Reading a nanobody interface with a GIY-YIG domain, mutant by mutant

The starting design is a nanobody that sits across strands and helices of its target, a GIY-YIG domain-containing protein. Every structure and outcome here is a computed prediction, untested in the laboratory.

Target sequence: MTNLETDWWVYLVRCSDQSLYTGVTTDLVRRVDEHNGRQPGGARYTRARRPVALVWSERCNSRSEAQRQEAAVRRLSRRQKDRLIDHGDPGVSV

Starting nanobody: QVQLVESGGGSVQAGGSLRLSCAASGSTSSINSMGWYRQAPGKQRELVAAIFSGGITIYADFVKGRFTISRDNAKNTVYLQMNSLKPEDTAVYYCKANVRLSRRPHDLEPYWGQGTQVTVSS

This is the structural model for those sequences.
């Protein structure tokens, strides 16, 4: 059941100072480019901490679901976020 | 390449309990997360609870502590323990898995079970 509707993503990027930034988007590749200044946009937090790398993402069924998951991820401790990254990433570092 | 089979649905009186199970088979090592959604007649499918590979759980606001999601990694099975059921919980409950298809960040593919009916009588 592949649909043509816009996908929503919740994600974490790791910044140059090793801090983590949580966001939502419809296009992960474009959003990371924005954060890194390859396109207009981004965020004040990440602009000061470039380059950033995508370290975790999750595919959501709607904007409201993505925003709910974003809030939940933001409430996680750094230790919990680290566990999320270690288990939610398909092992890109491999 | 992941198959999801739900079970445990049925009819129960208000205040009762049910335990849903979702067994995953196939390429289960690529599962990024699993969750439960529900859809009542005439309504949109909505998230109930999700569990991520790191054990992090998320619940919809309407759950209010009545439901608990858990996972048995040895059986590749996710459970939804539903307590204090209300008539408004009546819906088809779907299991969903987001499966990572590659190292590319956007290569997550959703897989859905066929659903299991939960009916709560007043």
């Amino acid at each position: 059941m592949t649909n043509l509707e816009t996908d929503w993503w919740v994600y974490l990027v790791r910044c140059s100072d090793q801090s983590l930034y949580t966001g939502v988007t419809t296009d992960l590749v474009r959003r990371v480019d924005e954060h890194n200044g390859r396109q207009p946009g981004g965020a004040r937090y990440t602009r000061a901490r470039r380059p950033v790398a995508l370290v975790w993402s999750e595919r959501c069924n709607s904007r409201s679901e993505a925003q709910r998951q974003e809030a939940a991820v933001r409430r996680l401790s750094r230790r919990q976020k680290d566990r999320l990254i270690d288990h939610g990433d398909p092992g890109v570092s491999v | 390449q992941v198959q999801l089979v739900e079970s445990g649905g049925g009819s129960v009186q208000a205040g009762g309990s049910l335990r849903l199970s979702c067994a995953a088979s196939g390429s289960t090592s690529s599962i990024n997360s699993m969750g439960w959604y529900r859809q009542a007649p005439g309504k949109q499918r909505e998230l109930v609870a999700a569990i991520f590979s790191g054990g992090i759980t998320i619940y919809a606001d309407f759950v209010k502590g009545r439901f608990t999601i858990s996972r048995d990694n040895a059986k590749n099975t996710v459970y939804l323990q539903m307590n204090s059921l209300k008539p408004e919980d009546t819906a088809v409950y779907y299991c969903k898995a987001n499966v990572r298809l590659s190292r590319r960040p956007h290569d997550l593919e959703p897989y859905w079970g066929q659903g299991t009916q939960v009916t709560v009588s007043s």

Numbering runs sequentially along each chain and follows no antibody scheme. The binder's CDR3 loop lies along the target strand bearing Ser57, Glu58 and Arg59, while CDR1 hydrogen bonds to Glu58. CDR2 rests against target Trp56, Ala72, Leu76 and Leu84, and the framework reaches target Asn61 and Glu65. Each mutant alters the parent, meaning the best binder design so far.

Problem: Could Ser102 to Glu with His106 to Phe boost affinity for the target?

Solution: No, predicted binding falls. In the parent's CDR3, Ser102 grazes target Pro90 and His106 rests on target Trp9. The mutant cannot be placed reliably, so contacts do not reveal which mutation is responsible.

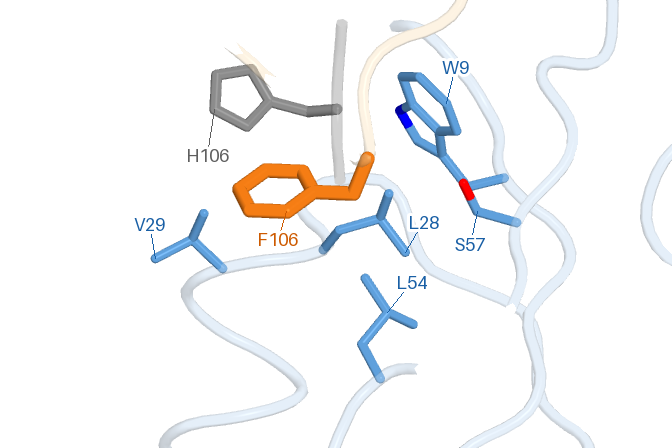
His106 to Phe, overlaid on the parent's pose near target Trp9 and Val29, with the old side chain gray, the new one orange and target residues blue. In every panel, a dashed line is a polar contact in that particular model; only those that persist from model to model count as bonds in the text.

Problem: Does the Ile56 to Arg mutant hold the target more tightly?

Solution: Seemingly not; its modelled grip loosens. Ile56 in CDR2 nestles against target Leu76, Gln80 and Leu84, and with Arg no dependable pose emerges. A long, charged side chain probably suits this leucine-lined patch poorly.

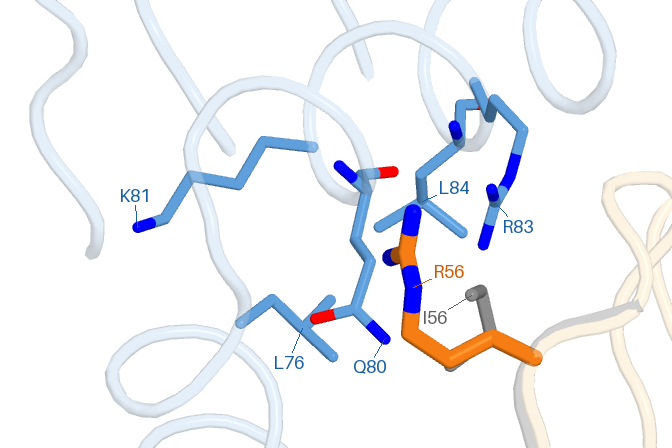
Ile56 to Arg, overlaid on the parent's pose beside target Leu76, Gln80 and Leu84.

Problem: Do Ser53 to Leu and Arg100 to Phe improve complementarity at the interface?

Solution: No, computed binding worsens. Ser53 in CDR2 hydrogen bonds to the backbone of target His87, and Arg100 in CDR3 leans on target Pro90. The mutant's placement is uncertain. A leucine side chain cannot make that bond, but either mutation could be at fault.

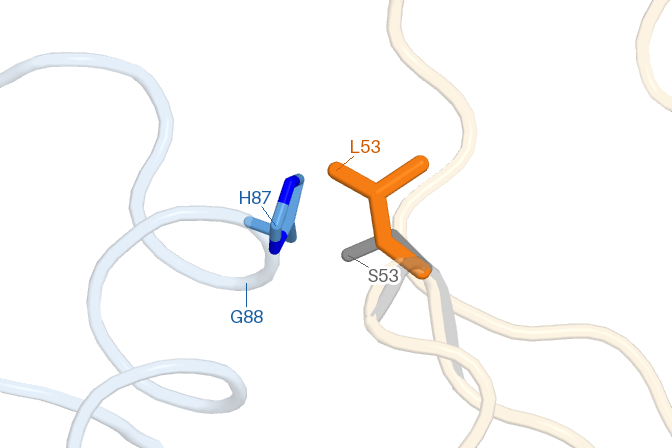
Ser53 to Leu, overlaid on the parent's pose beside target His87 and Gly88.

Problem: What happens to binding in the Ser53 to Asn mutant?

Solution: It is predicted to go down. Asn can donate a hydrogen bond, as Ser does to target His87, yet the binder no longer settles into a clear position. This suggests that room is limited here, even for a polar side chain.

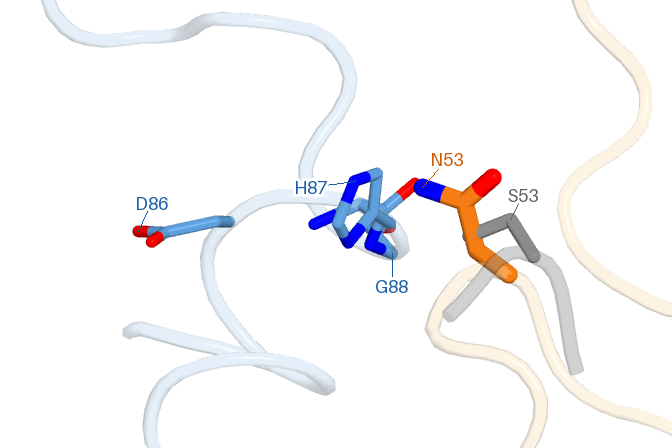
Ser53 to Asn, overlaid on the parent's pose near target Asp86, His87 and Gly88.

Problem: How do Asn32 to Asp and Ile58 to Arg affect the bound state?

Solution: The modelled bound state is destabilised, and its geometry becomes unclear. In the parent, Asn32 of CDR1 hydrogen bonds to target Glu58, and Ile58 of CDR2 covers target Gln69 and Ala72. Asp may repel the glutamate, or Arg may fit badly where a compact hydrophobic group sits.

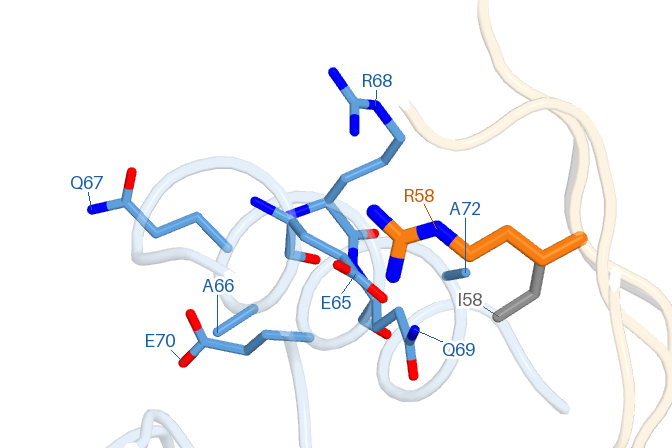
Ile58 to Arg, overlaid on the parent's pose near target Glu65, Gln69 and Ala72.

Problem: Is Pro110 to Ile positive, negative or null for affinity?

Solution: Positive, as predicted here. Pro110 in CDR3 touches target Arg59, whereas Ile also reaches Cys60, perhaps covering the strand better. Binder Lys96 trades its hydrogen bond to target Asn61 for a salt bridge with Glu65. Binder Tyr37 gains a bond to target Gln69, while binder Asn32 loses its bond to Glu58. This mutant becomes the parent.

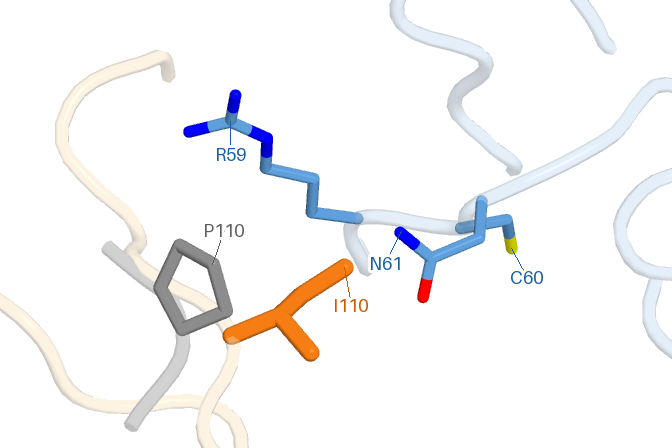
Pro110 to Ile beside target Arg59, Cys60 and Asn61.

Problem: Could Ser29 to Trp with Gly54 to Thr strengthen binding?

Solution: No, binding is expected to weaken. Position 29 in CDR1 makes no lasting contact either way. Gly54 in CDR2 hydrogen bonds through its backbone to target Arg83; Thr presses against that residue instead, and the pose shifts. Crowding at position 54 is a plausible cause, though the pair cannot establish it.

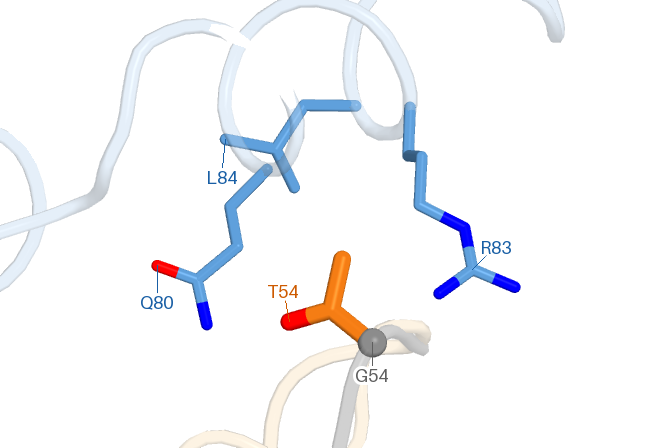
Gly54 to Thr near target Gln80, Arg83 and Leu84, with the parent overlaid on the mutant's pose.

Problem: Does the Leu108 to Tyr mutant grip the target more firmly?

Solution: Seemingly not; its predicted grip loosens greatly. Leu108 in CDR3 fits against target Trp9 and Glu58 while its backbone bonds to Arg59. With Tyr there is no trustworthy pose, possibly because the rigid ring is too bulky to lie along the strand.

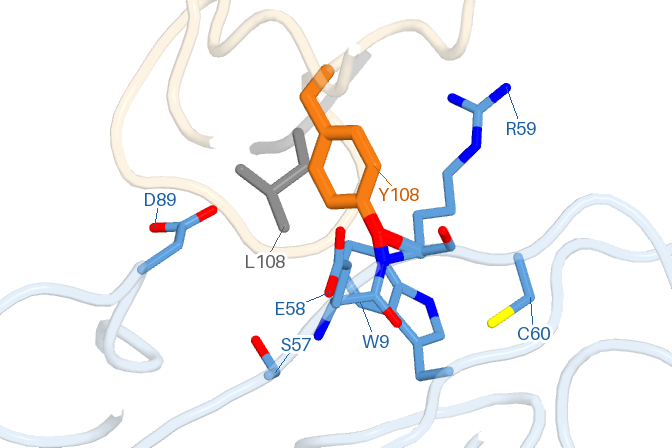
Leu108 to Tyr among target Trp9, Ser57, Glu58 and Arg59.

Problem: Do Asn32 to Gln and Leu108 to Gln make the surfaces more complementary?

Solution: Yes, computed binding improves. Asn32 only skims the target, but the longer Gln hydrogen bonds to target Glu58 and the Ser57 backbone. Gln108 keeps the contact with target Trp9 and the backbone bond to Arg59, adding bonds to the Ser57 side chain and the backbones of Ser57 and Arg59. Flexible amides seem to suit this strand, although neither mutation can be credited alone. Both pass into the new parent.

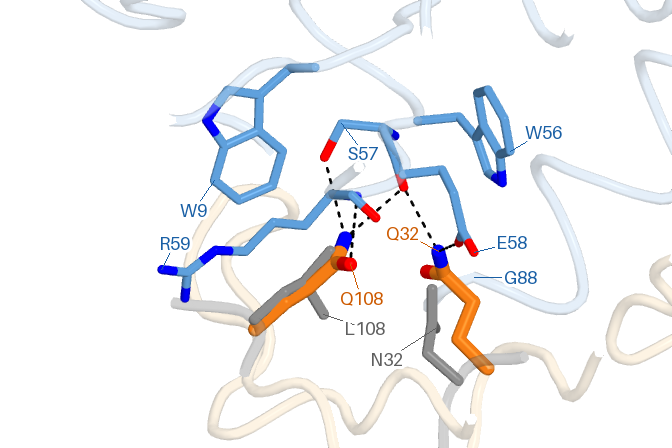
Leu108 to Gln and Asn32 to Gln with target Trp9, Ser57, Glu58 and Arg59.

Problem: What happens to binding with Arg100 to Leu and His106 to Tyr?

Solution: It is predicted to stay about level. Leu100 gives up arginine's hydrogen bond to the backbone of target Gly88, while Tyr106 stays on target Trp9 and extends to Val29. The effects may cancel, or both may be small. The parent stands.

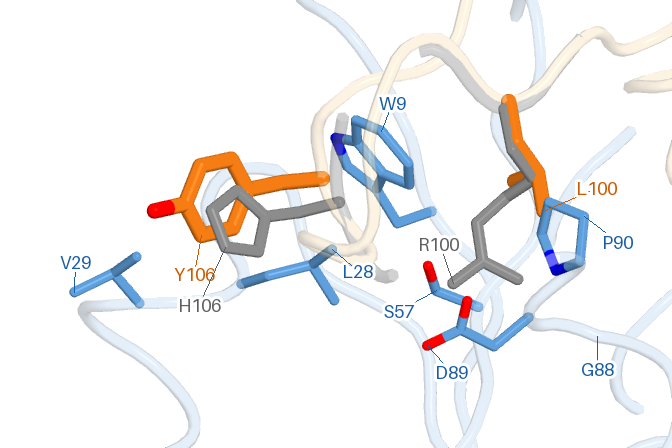
His106 to Tyr and Arg100 to Leu with target Trp9, Val29, Gly88 and Pro90.

Problem: How would you characterise the impact of Lys96 to Thr and Arg100 to Thr on the bound state?

Solution: The computed bound state is destabilised. Neither threonine keeps hold of the target, so CDR3 loses the Lys96 salt bridge to target Glu65 and its bond to the Arg59 backbone, along with the Arg100 bond to target Gly88. Since the previous mutant tolerates losing Arg100, Lys96 is the likelier cause.

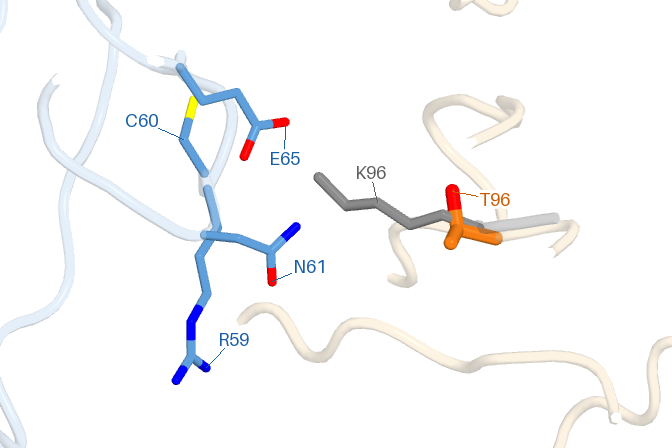
Lys96 to Thr near target Arg59, Asn61 and Glu65.

Problem: Would you rate Gln32 to Gly with Gly54 to Asp as positive, negative or null for affinity?

Solution: Strongly negative, by prediction. Gly32 has no side chain to bond with target Ser57 and Glu58, and Asp54 lies against target Arg83 and His87 without forming a salt bridge. Both may hurt, and a new salt bridge from binder Arg100 to target Glu58 apparently cannot compensate.

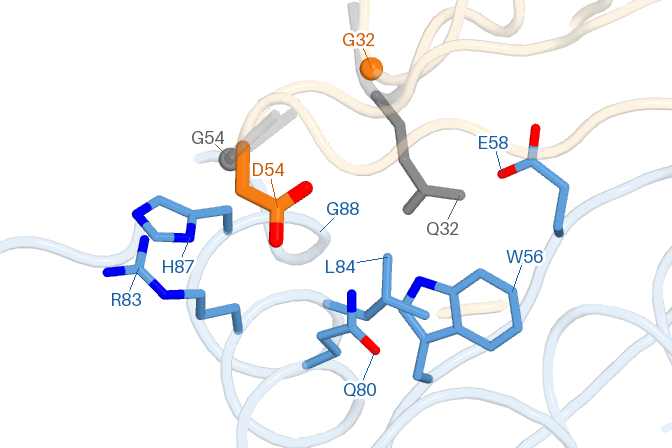
Gly54 to Asp and Gln32 to Gly with target Glu58, Arg83 and His87.

Problem: Could Ser33 to Arg with Gly54 to Ser raise affinity?

Solution: No, predicted binding drops sharply. Ser33 in CDR1 hydrogen bonds to target Glu58; Arg forms a salt bridge there and reaches target Gln69, but binder Gln32 loses its own bond to Glu58. Ser54 presses on target Arg83 and His87, which Gly only brushes. Crowding at either site may outweigh the added contacts.

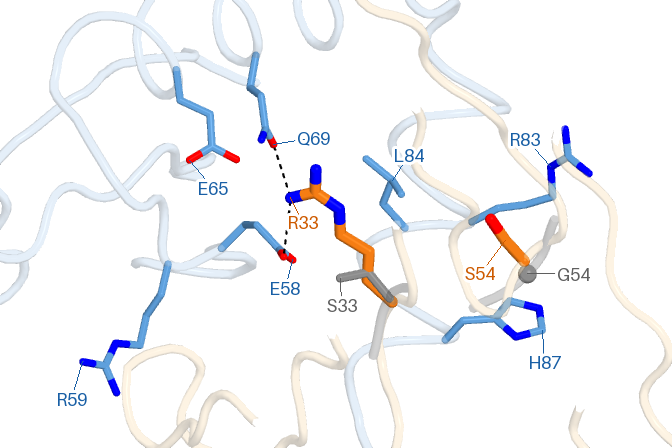
Ser33 to Arg and Gly54 to Ser with target Glu58, Gln69, Arg83 and His87.

Problem: Does the Arg103 to Pro mutant hold on more tightly?

Solution: Seemingly not; its modelled grip stays similar. Arg103 in CDR3 has only glancing contact with target Asp89, and Pro has no consistent partner, so there is probably little to lose. The parent is kept.

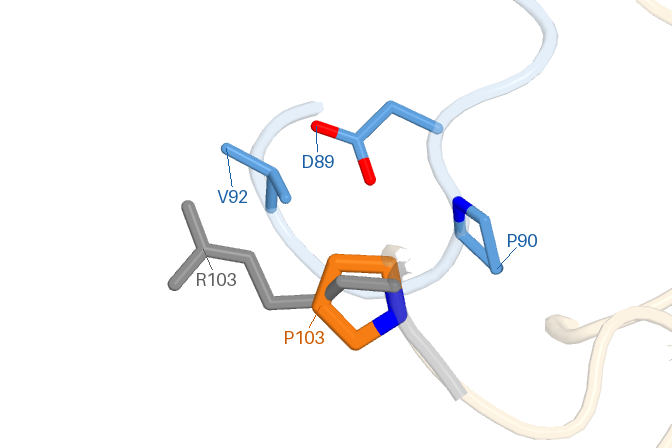
Arg103 to Pro near target Asp89, Pro90 and Val92.

Problem: Does Ser53 to Gly improve the fit to the target?

Solution: No, computed binding is essentially unchanged. In this parent Ser53 merely brushes target His87, and Gly makes similarly faint contact with Arg83, Leu84 and His87. Given the earlier Leu and Asn mutants, smallness seems to matter more than the hydroxyl. Ser stays.

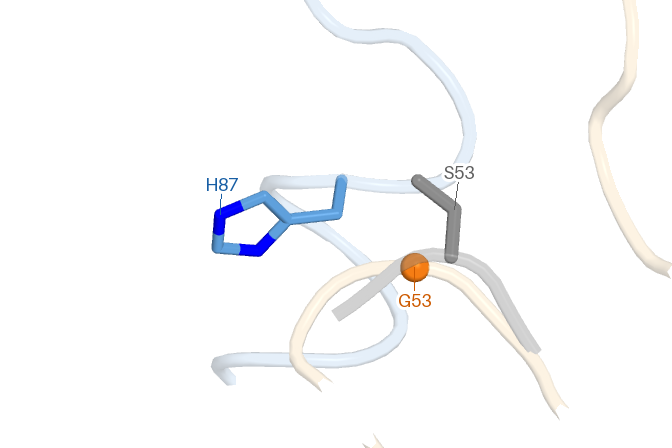
Ser53 to Gly beside target His87.

Problem: What happens to binding with Ile56 to Thr and Pro105 to Leu?

Solution: It is expected to go up. Thr56, branched like Ile, still meets target Leu76 and Leu84, and its hydroxyl bonds to the Gln80 backbone. In CDR3, Leu105 retains proline's contact with target Leu54 and backbone bond to Ser57, and spreads onto Val55 and Trp56. The new polar bond, the wider hydrophobic contact or both may explain the gain. This mutant becomes the parent.

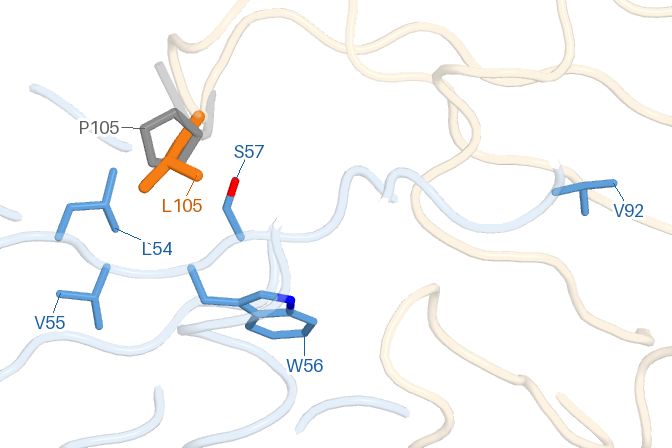
Pro105 to Leu along target Leu54, Val55, Trp56 and Ser57.

Problem: What does Gly54 to Ile do to the bound state?

Solution: The modelled bound state is greatly destabilised. Ile keeps the backbone bond to target Arg83 and adds bulk against Arg83 and His87, but binder Thr56 loses its bond to target Gln80 and binder Ile58 parts from target Gln69. This isolated mutation suggests that a side chain here unseats CDR2, in keeping with the Thr, Asp and Ser mutants.

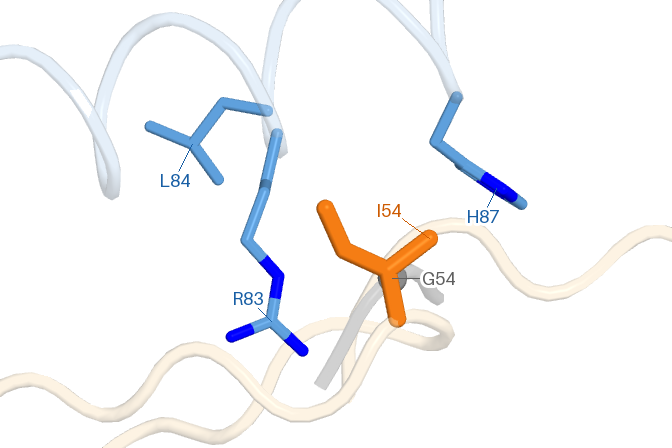
Gly54 to Ile beside target Arg83, Leu84 and His87.

Problem: Is Ile110 to Met positive, negative or null for affinity?

Solution: Null, according to the prediction. Met covers target Arg59 and Cys60 as Ile does and also touches Asn61, with no evident benefit. Either hydrophobic side chain seems adequate, and Ile stays.

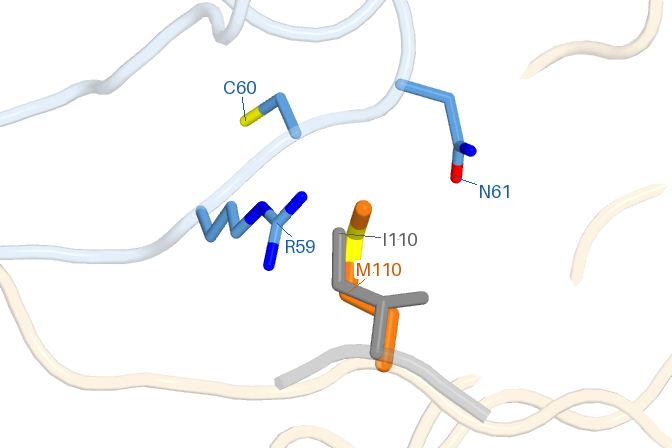
Ile110 to Met beside target Arg59, Cys60 and Asn61.

The best design overall carries Asn32 to Gln, Ile56 to Thr, Pro105 to Leu, Leu108 to Gln and Pro110 to Ile. It is predicted to bind far better than the starting nanobody, with a confidently modelled interface.

Final nanobody: QVQLVESGGGSVQAGGSLRLSCAASGSTSSIQSMGWYRQAPGKQRELVAAIFSGGTTIYADFVKGRFTISRDNAKNTVYLQMNSLKPEDTAVYYCKANVRLSRRLHDQEIYWGQGTQVTVSS

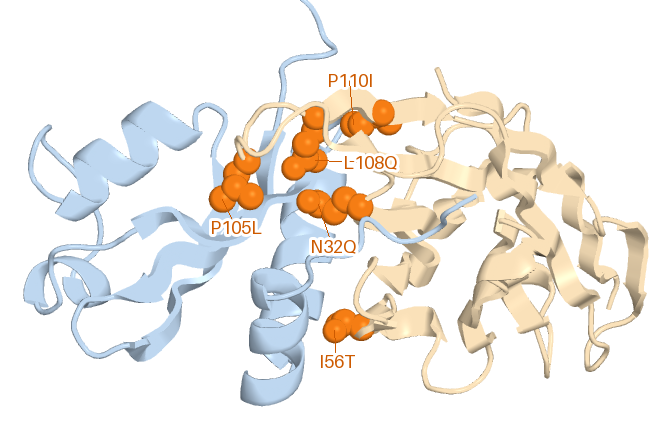
The whole final complex, with the target pale blue, the binder pale orange and side chains that differ from the start as orange spheres.

The predictions favor a binder that satisfies the polar groups of target Ser57, Glu58 and Arg59, here through Gln32, Ser33, Asn98 and Gln108, with binder Lys96 also pairing with target Glu65. Around this network they favor nonpolar cover: Leu105 over target Leu54, Val55 and Trp56, Ile or Met at 110 over target Arg59 and Cys60, and probably a ring at 106 against target Trp9. In CDR2, Phe52, Thr56 and Ile58 supply aromatic and branched side chains for the patch around target Trp56, Ala72, Leu76 and Leu84, though Phe52 is never varied. Binder positions 100 and 103 appear more forgiving.

The predictions also favor restraint, with Gly at binder position 54 and a small residue at 53. They disfavor Arg at 56 and Tyr at 108 and, less certainly because the evidence comes from paired mutations, Arg at 33 or 58, Asp or Gly at 32, and the loss of Lys96. Added contacts seem to help this interface only where the side chain has room to make them.